Side chains at the helical face of a DUF1569 protein

A glycine sits within one of the helices of this site, leaving a spot with no side chain between a leucine and an alanine. The target is a DUF1569 domain-containing protein from Bacteroidota, possibly one domain of it, and the binder is a helical minibinder of 89 residues. Every structure here is computed, and every effect on binding is a prediction with no measurement behind it.

Target sequence: MSDFLSPNLETFLGKLADLSSDTSPEWGSMNAQQMIEHLSNSMDLSIGELKVELSIPEEKVAGAVAYLHSEKPFPKGFKVNYAPENPSLRNKNLEAAIDELTIKWIAFQEYYANTPDASNLHPVYGELNEAAWLRVHSKHFTHHFLQFNL

Starting binder: SDEDEEEEREEIIEELEKILKQLEELAKEVAKSGNKRFVRKAIILIEIIINLMDGDSENPEALVKVIERLINLIKSLVDEDKEEKKKKQ

Folding the sequences together gives this model.
Amino acid sequence: MSDFLSPNLETFLGKLADLSSDTSPEWGSMNAQQMIEHLSNSMDLSIGELKVELSIPEEKVAGAVAYLHSEKPFPKGFKVNYAPENPSLRNKNLEAAIDELTIKWIAFQEYYANTPDASNLHPVYGELNEAAWLRVHSKHFTHHFLQFNL
Amino acid sequence: SDEDEEEEREEIIEELEKILKQLEELAKEVAKSGNKRFVRKAIILIEIIINLMDGDSENPEALVKVIERLINLIKSLVDEDKEEKKKKQ
């Protein structure tokens, strides 16, 4: 069994059926809706909709990419510069946030279907193509789903 | 008990049949739209629902919840499409 979720909506939405607005994280300070909106932001990042710069020295990027492709999970407390420590909520409730995430995943699929050779900058991993972004999303969703006992 | 499990299975089948009727009505609404971006998003969501119904699930009650959420999302997109048409008139 893979240690990381298959990166598709069926898998993600199946797990999210067990998430409620009062589900507490096992670590960190985000509530459930903040976590979902954080995941939506990472979808925007993967199609170039968020402006970012490298947050680590360029010479360290190759090592970070090797870590991404390894079987090691993201460490607890892993932070990126596009994720502020205390983000404000933009959706009315958790269900609306999950609807937003769903639409953003579809936008990700459409973007790379229409521009298969595109790459977009990740602040730690550098320029990533679709396959590498799918690896990021697989690990990233797994990380936060474990954070919320999903 | 076996009778309780059979009754639960029948309830899930009835809920899925209700969902199929709702999906048919939504597909008719989607087919009436000339908004290609809306139609494409709605078709993707419909295909996800079909895949979920066709797959094996360890938790059929959770599966139904996911499908109902997707149906509500499609309804929301239909309402947005109708509001956009009103603004263009």
């Amino acid at each position: 069994m893979s240690d990381f979720l298959s990166p598709n909506l069926e898998t993600f939405l199946g797990k999210l059926a067990d998430l409620s607005s009062d589900t507490s994280p096992e670590w960190g300070s985000m509530n459930a809706q903040q976590m979902i909106e954080h995941l939506s932001n990472s979808m925007d990042l993967s199609i170039g909709e968020l402006k970012v710069e490298l947050s680590i020295p360029e010479e360290k990027v190759a090592g970070a990419v090797a870590y991404l492709h390894s079987e090691k999970p993201f460490p607890k407390g892993f932070k990126v510069n596009y994720a502020p420590e205390n983000p404000s909520l933009r959706n009315k409730n958790l269900e609306a946030a999950i609807d937003e995430l769903t639409i953003k995943w579809i936008a990700f699929q459409e973007y790379y279907a229409n521009t298969p050779d595109a790459s977009n900058l990740h602040p730690v991993y550098g320029e990533l193509n679709e396959a590498a972004w799918l690896r990021v999303h697989s690990k990233h969703f797994t990380h936060h789903f474990l954070q919320f006992n999903l | 008990s076996d009778e309780d499990e059979e009754e639960e299975r029948e309830e899930i089948i009835e809920e899925l049949e209700k969902i199929l009727k709702q999906l048919e009505e939504l597909a008719k609404e989607v087919a009436k739209s000339g908004n290609k971006r809306f139609v494409r998003k709605a078709i993707i969501l419909i295909e996800i629902i079909i895949n979920l119904m066709d797959g094996d699930s360890e938790n059929p009650e959770a599966l139904v919840k996911v499908i109902e959420r997707l149906i509500n999302l499609i309804k929301s997109l239909v309402d947005e499409d109708k509001e956009e048409k009103k603004k263009k008139q």

The glycine is G14. Nearby, the target's L9, L13, I98, I103 and I106 form a nonpolar surface, bordered by acids such as E10, D18, D99 and E110. The binder's second helix lays I44 and L45 on I106, and I48 on L9 and E10, while N51 hydrogen-bonds to E10 and R40 pairs with E110. Its third helix sets V66 and L70 on L13, R69 on I98, and L73 across D99, T102 and I103. All swaps are in the binder, and each candidate is compared with the template, the best design up to that point.

1. L77M leaves predicted binding essentially unchanged. This leucine on the third helix only grazes the target's I103, and methionine, though longer and more flexible, does the same. The template keeps L77.

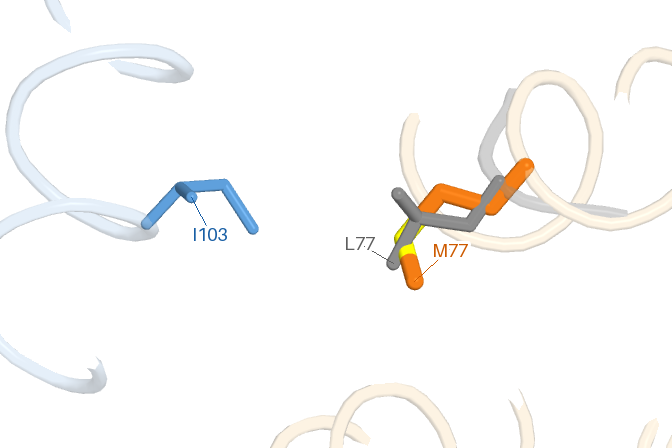
L77M beside the target's I103, with the old side chain in gray, the new one in orange and target residues in blue. Dashes in these pictures mark polar contacts in a single prediction; the discussion ignores those that don't recur across predictions.

2. N51S gives a predicted loss. The asparagine on the second helix hydrogen-bonds to the target's E10, whereas serine, probably too short to reach, makes no lasting contact. The binder's I48 also comes away from L9 and E10, so the cost may include weaker packing a turn away. N51 stays.

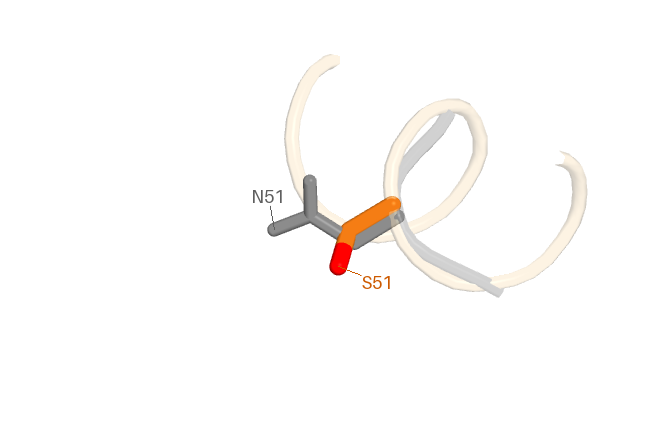
N51S, with the old binder laid onto the new pose and no target residue near enough to draw.

3. L73I brings a large predicted loss. Leucine here lies across the target's D99, T102 and I103, and with isoleucine the binder has no reliably modelled placement. The two residues are the same size, but isoleucine branches right beside the backbone, so I suspect this spot is sensitive to shape. The swap is dropped.

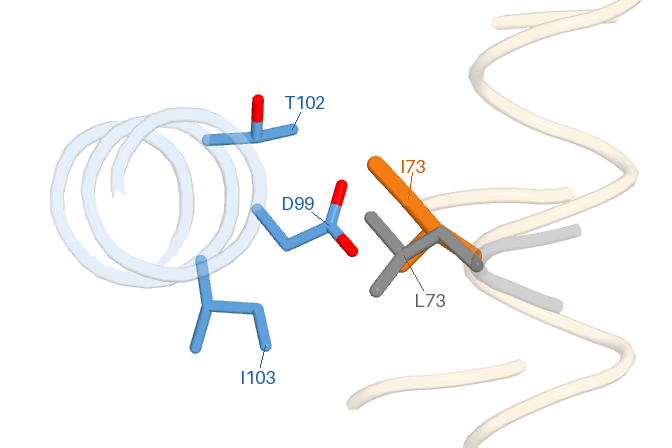
L73I with the target's D99, T102 and I103.

4. R69F produces a large predicted loss. Arginine on the third helix rests against the target's I98, which might seem a suitable partner for phenylalanine, yet the docking becomes uncertain. A flexible chain with a charged tip may suit this acid-bordered patch better than a rigid ring. The template retains R69.

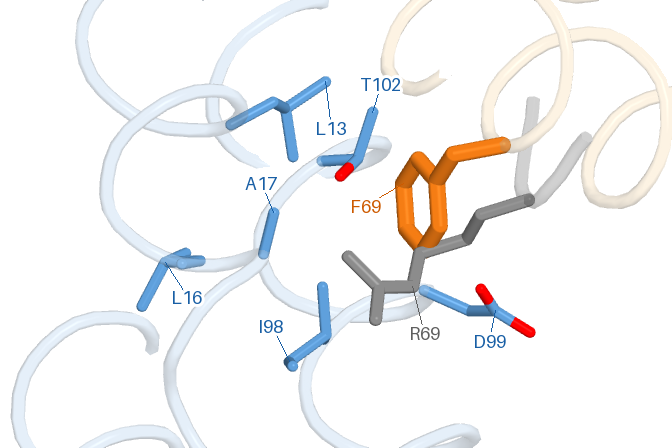
R69F among the target's L13, L16, A17, I98, D99 and T102.

5. With L73M, the result is a predicted loss, milder than with isoleucine. Again there is no trustworthy arrangement to set against leucine's contacts with the target's D99, T102 and I103. Methionine is nonpolar and unbranched, so simply avoiding a branch near the backbone seems insufficient. Leucine remains.

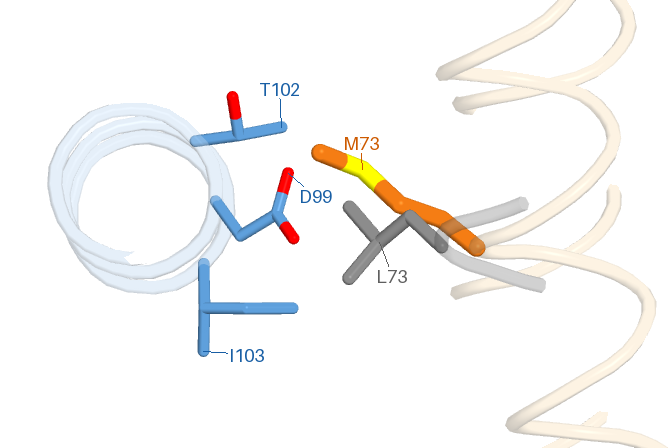
L73M with the target's D99, T102 and I103.

6. N51A and L73I together give a predicted loss. A51 lies against the target's E10 but cannot make asparagine's hydrogen bond, and I73 touches D99 and T102 while missing I103. Elsewhere, the binder's K41 settles against E110 and R69 pairs with D99. The loss is smaller than for L73I alone, so alanine may partly compensate, but neither swap is kept.

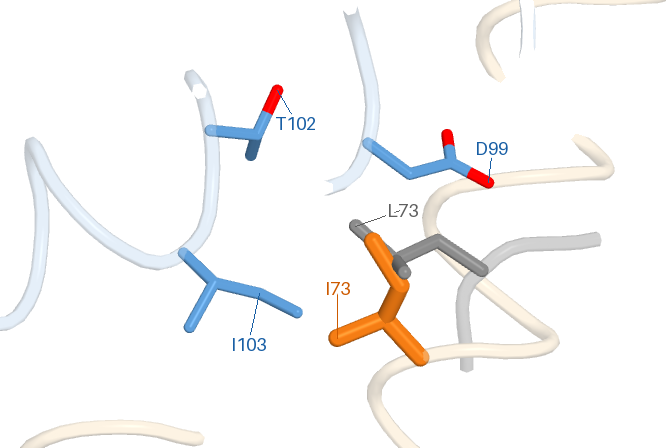
The L73I swap of this pair, with the target's D99, T102 and I103.

7. L20K with K41R yields a large predicted gain. Position 20, on the first helix, has no stable target contact as either residue. On the second helix, K41 only brushes the target's E110, whereas R41 forms a salt bridge with it and lies against both E110 and I106. The binder's L77 also closes onto I103. Arginine's reach and broad charged tip make it the likelier cause, though this pair cannot separate the swaps. Both enter the template.

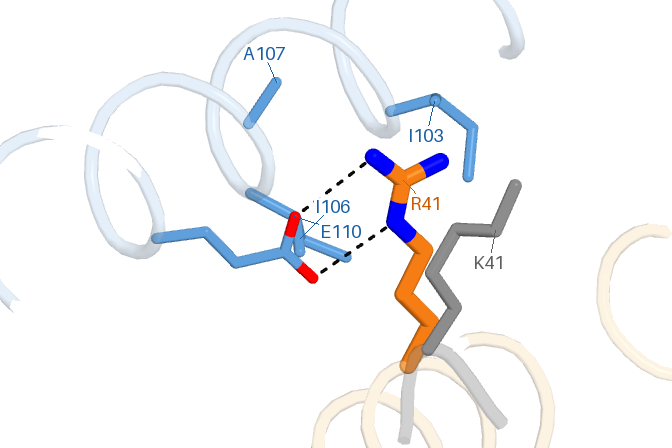
K41R with the target's I103, I106, A107 and E110.

8. R9K makes no real difference to the prediction. This position on the binder's first helix holds no contact with the target before or after, and the swap preserves its positive charge. The template keeps arginine.

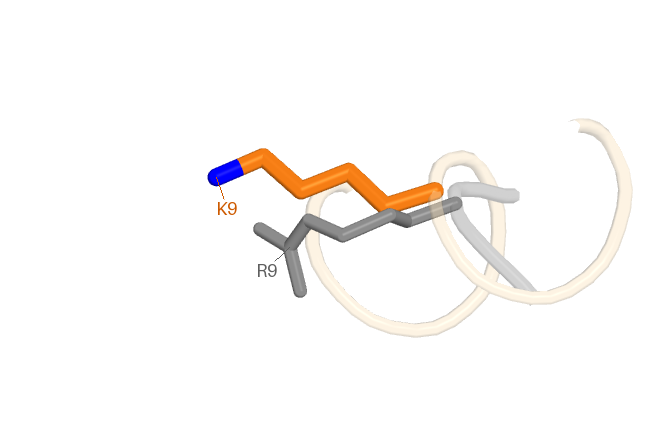
R9K, with no target residue close enough to show.

9. A62K gives a predicted gain. Alanine on the third helix scarcely reaches the target's A17 and D18. Lysine lies over G14 and A17, hydrogen-bonds to the G14 backbone and forms a salt bridge with D18, apparently using the room that glycine leaves. The binder's R69 also pairs with E95. Meanwhile V66 leaves A17 and N51 loses its bond to E10, so that bond appears dispensable in this setting. K62 is carried forward.

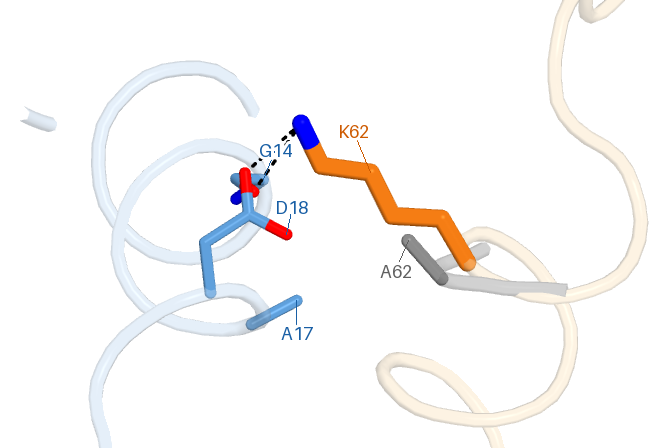
A62K with the target's G14, A17 and D18.

10. E14K, K36P and K62Q combine for a predicted loss. The binder's positions 14 and 36 stay clear of the target. Q62 preserves the packing on G14 and A17 and the bond to the G14 backbone, but meets D18 with a hydrogen bond in place of a salt bridge. Losing the charge is a plausible cause, although proline could also affect the second helix. None of the swaps is adopted.

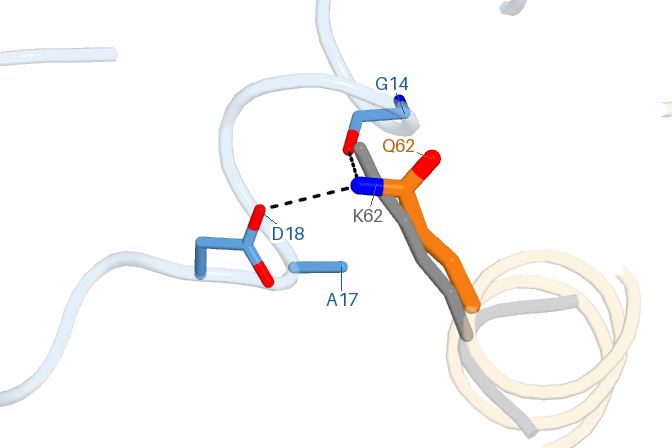
K62Q with the target's G14, A17 and D18.

11. R41Q, L45A and I48K lead to a large predicted loss. The binder shifts on the target, with Q41 giving up I106 and E110 to hydrogen-bond with K104, and K48 leaving L9 and E10 for I106 and a salt bridge with E110. A45 touches I103 as well as I106. The binder's F38 reaches I103 and R69 pairs with D99, but I44 loses I106 and K62 loses G14. The second helix seems to have slipped out of register, though no single swap can be blamed. The template stands.

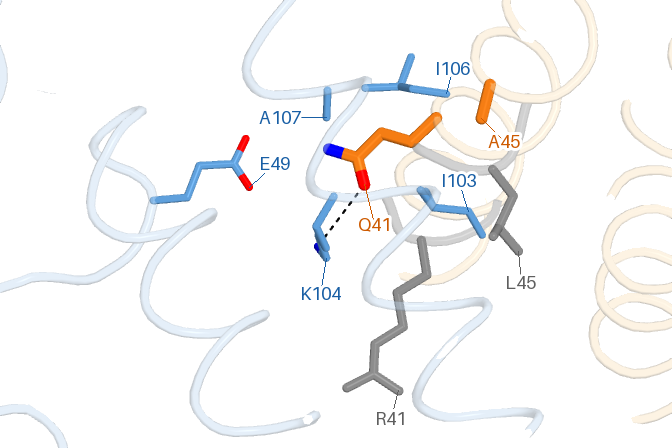
R41Q and L45A near the target's E49, I103, K104, I106 and A107, with the old binder laid onto the new pose.

12. R41K, a reversion, causes a predicted loss. Lysine merely skims the target's I106 and lacks arginine's salt bridge with E110. The binder's L77 also leaves I103 and K62 loses its bond to the G14 backbone, while R40 against E110 and L52 against E10 evidently do not compensate. This isolates a contribution from arginine in candidate 7 and suggests that positive charge alone is not enough here. R41 stays.

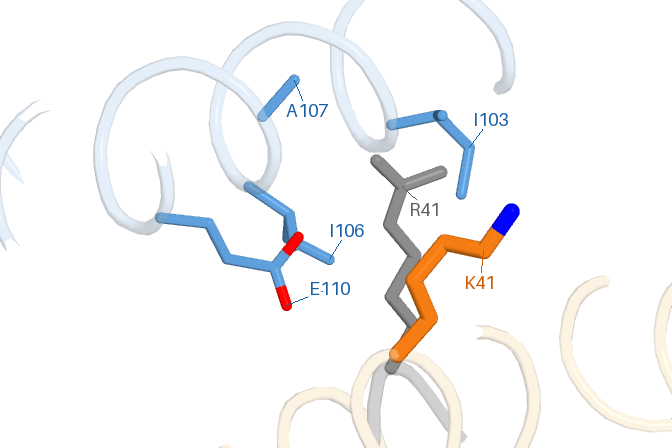
R41K with the target's I103, I106, A107 and E110.

13. K65L with R69Y gives a large predicted loss. K65 hydrogen-bonds to the backbone of the target's A17, which a leucine side chain cannot do, and L65 makes no persistent contact. Y69 trades arginine's contacts with E95 and I98 for packing on L13 and hydrogen bonds to D99 and T102. The binder moves, and K62 loses A17 and its bond to G14. The result echoes R69F, but either swap could be responsible, and both are discarded.

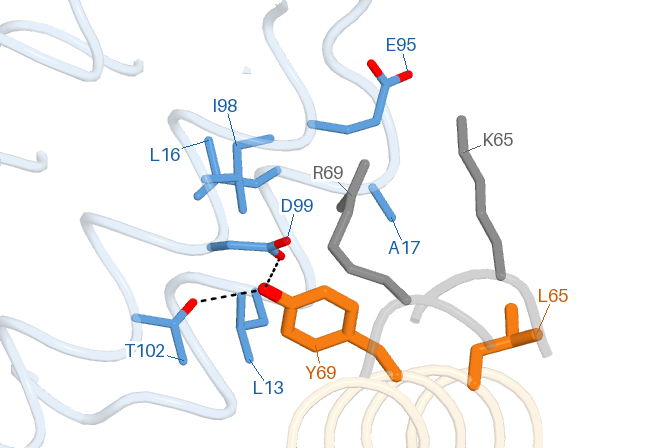
R69Y and K65L with the target's L13, L16, A17, E95, I98, D99 and T102.

14. I48F, R69F and L73Y end in a large predicted loss. The original residues cover the target's L9 and E10, E95 and I98, and D99, T102 and I103, respectively. With rings at all three positions, no convincing bound arrangement emerges. Crowding is possible, but R69F was already costly alone, so this says little about the other two swaps. The template is unchanged.

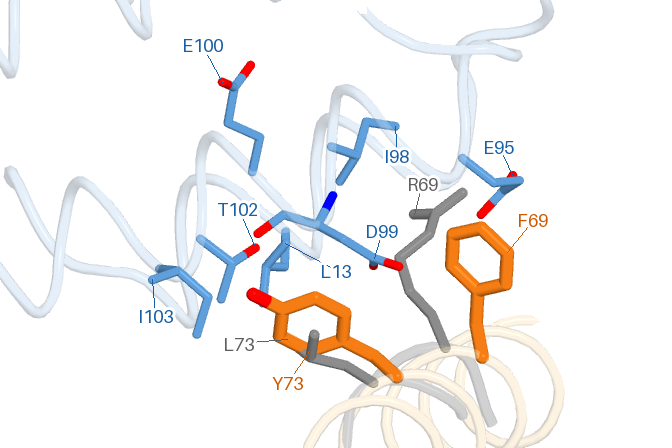
R69F and L73Y laid onto the earlier design's pose, near the target's L13, E95, I98, D99, E100, T102 and I103.

15. K86A is neutral in the prediction. The position lies near the end of the third helix, and neither lysine nor alanine engages the target, so removing the charge there appears to matter little. K86 is retained.

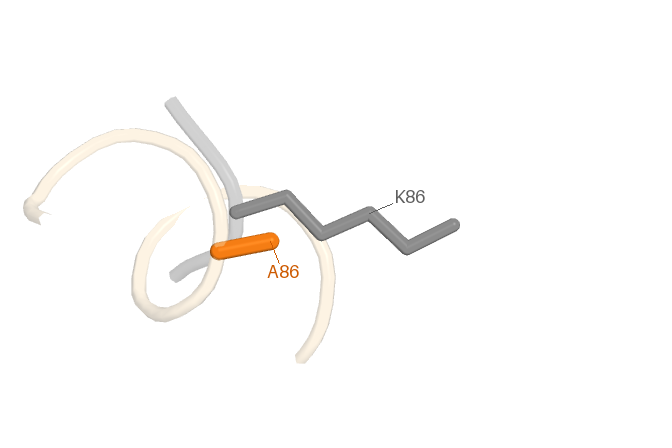
K86A, with no target residue within drawing distance.

16. R37L leaves the prediction about level. Arginine at this second-helix position has no regular partner on the target, and leucine only just reaches E110, whose charge it cannot complement. The binder's L52 returns to E10 without evident benefit. The template keeps R37.

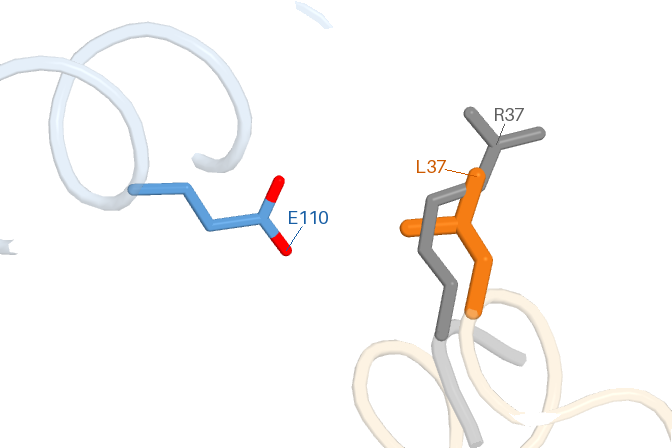
R37L beside the target's E110.

17. G34D, I48L and S76K together deliver a predicted gain. Position 34, in a loop, stays off the target, and L48 covers L9 and E10 as isoleucine did. The clearest change is on the third helix, where S76 made no sustained contact and the longer, positive K76 forms a salt bridge with D99. The binder's L52 also rests on E10. The new charge pair is an attractive explanation, but no candidate tests it alone. All three swaps join the template.

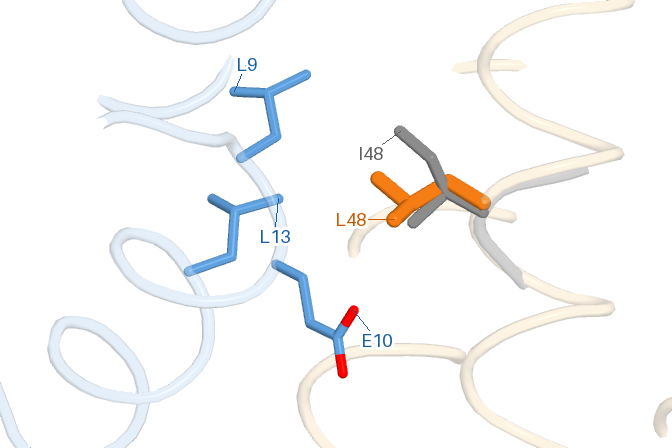
I48L with the target's L9, E10 and L13.

18. L77M, tried on this newer template, has no appreciable predicted effect. Leucine now sits properly against the target's I103, and methionine keeps that contact. Unlike position 73, this spot seems to accept either nonpolar shape. L77 stays.

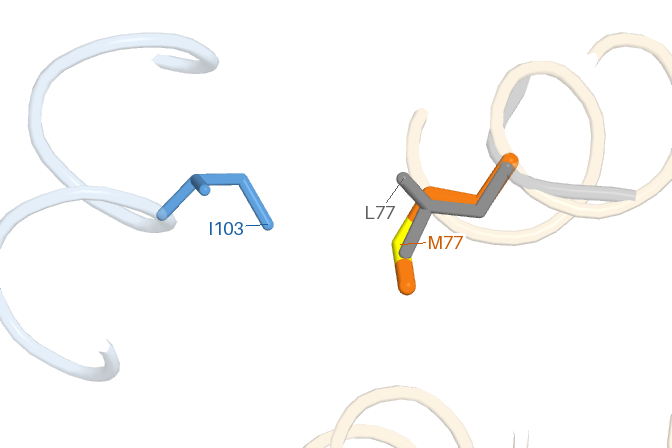
L77M beside the target's I103.

19. I13E with G55T leaves predicted binding much as it was. The binder's position 13 is on the first helix and position 55 is in a loop, and neither engages the target before or after. Both swaps change the chemistry considerably, but apparently too far from the interface to register. Neither is kept.

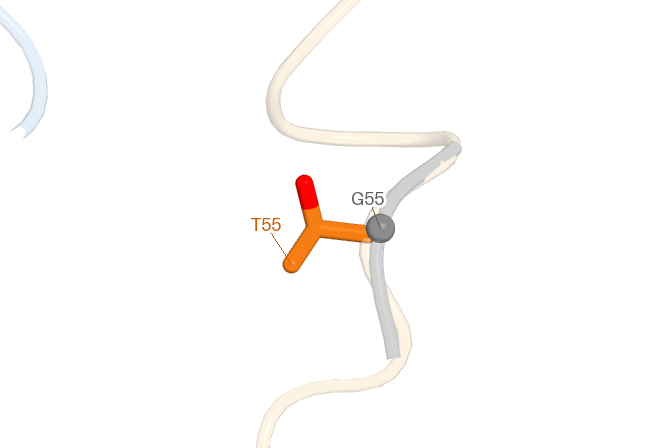
G55T, with no target residue near enough to appear.

The best design overall is candidate 17, which carries L20K, G34D, K41R, I48L, A62K and S76K. It shows a large predicted gain over the start, and its interface is modelled with confidence.

Final binder: SDEDEEEEREEIIEELEKIKKQLEELAKEVAKSDNKRFVRRAIILIELIINLMDGDSENPEKLVKVIERLINLIKKLVDEDKEEKKKKQ

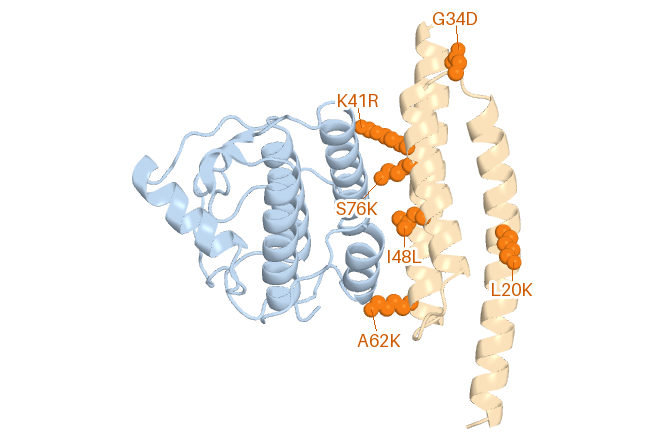
The whole final complex, with the target in pale blue, the binder in pale orange and side chains that differ from the start as orange spheres.

For this target, the predictions favor an aliphatic center with long, positive side chains around it. In the center, the binder's I44 and L45 cover the target's I106, L48 covers L9 and E10, and V66 and L70 cover L13, though these positions are either untested or changed only in combination. Position 73, over D99, T102 and I103, prefers leucine to isoleucine or methionine, while position 77 takes leucine or methionine against I103.

Around the edge, the best-supported choices are arginine at 41, reaching the target's E110 alongside R40, and lysine at 62, lying over G14 to meet D18. Lysine at 76 opposite D99 belongs to a favorable combination, and K65 supplies a bond to the A17 backbone. Position 69 favors keeping arginine against I98. The predictions argue against aromatic rings at 69, serine at 51, and combinations that shrink or charge the nonpolar residues of the second helix while removing R41. Swaps confined to positions away from the target offer little predicted benefit.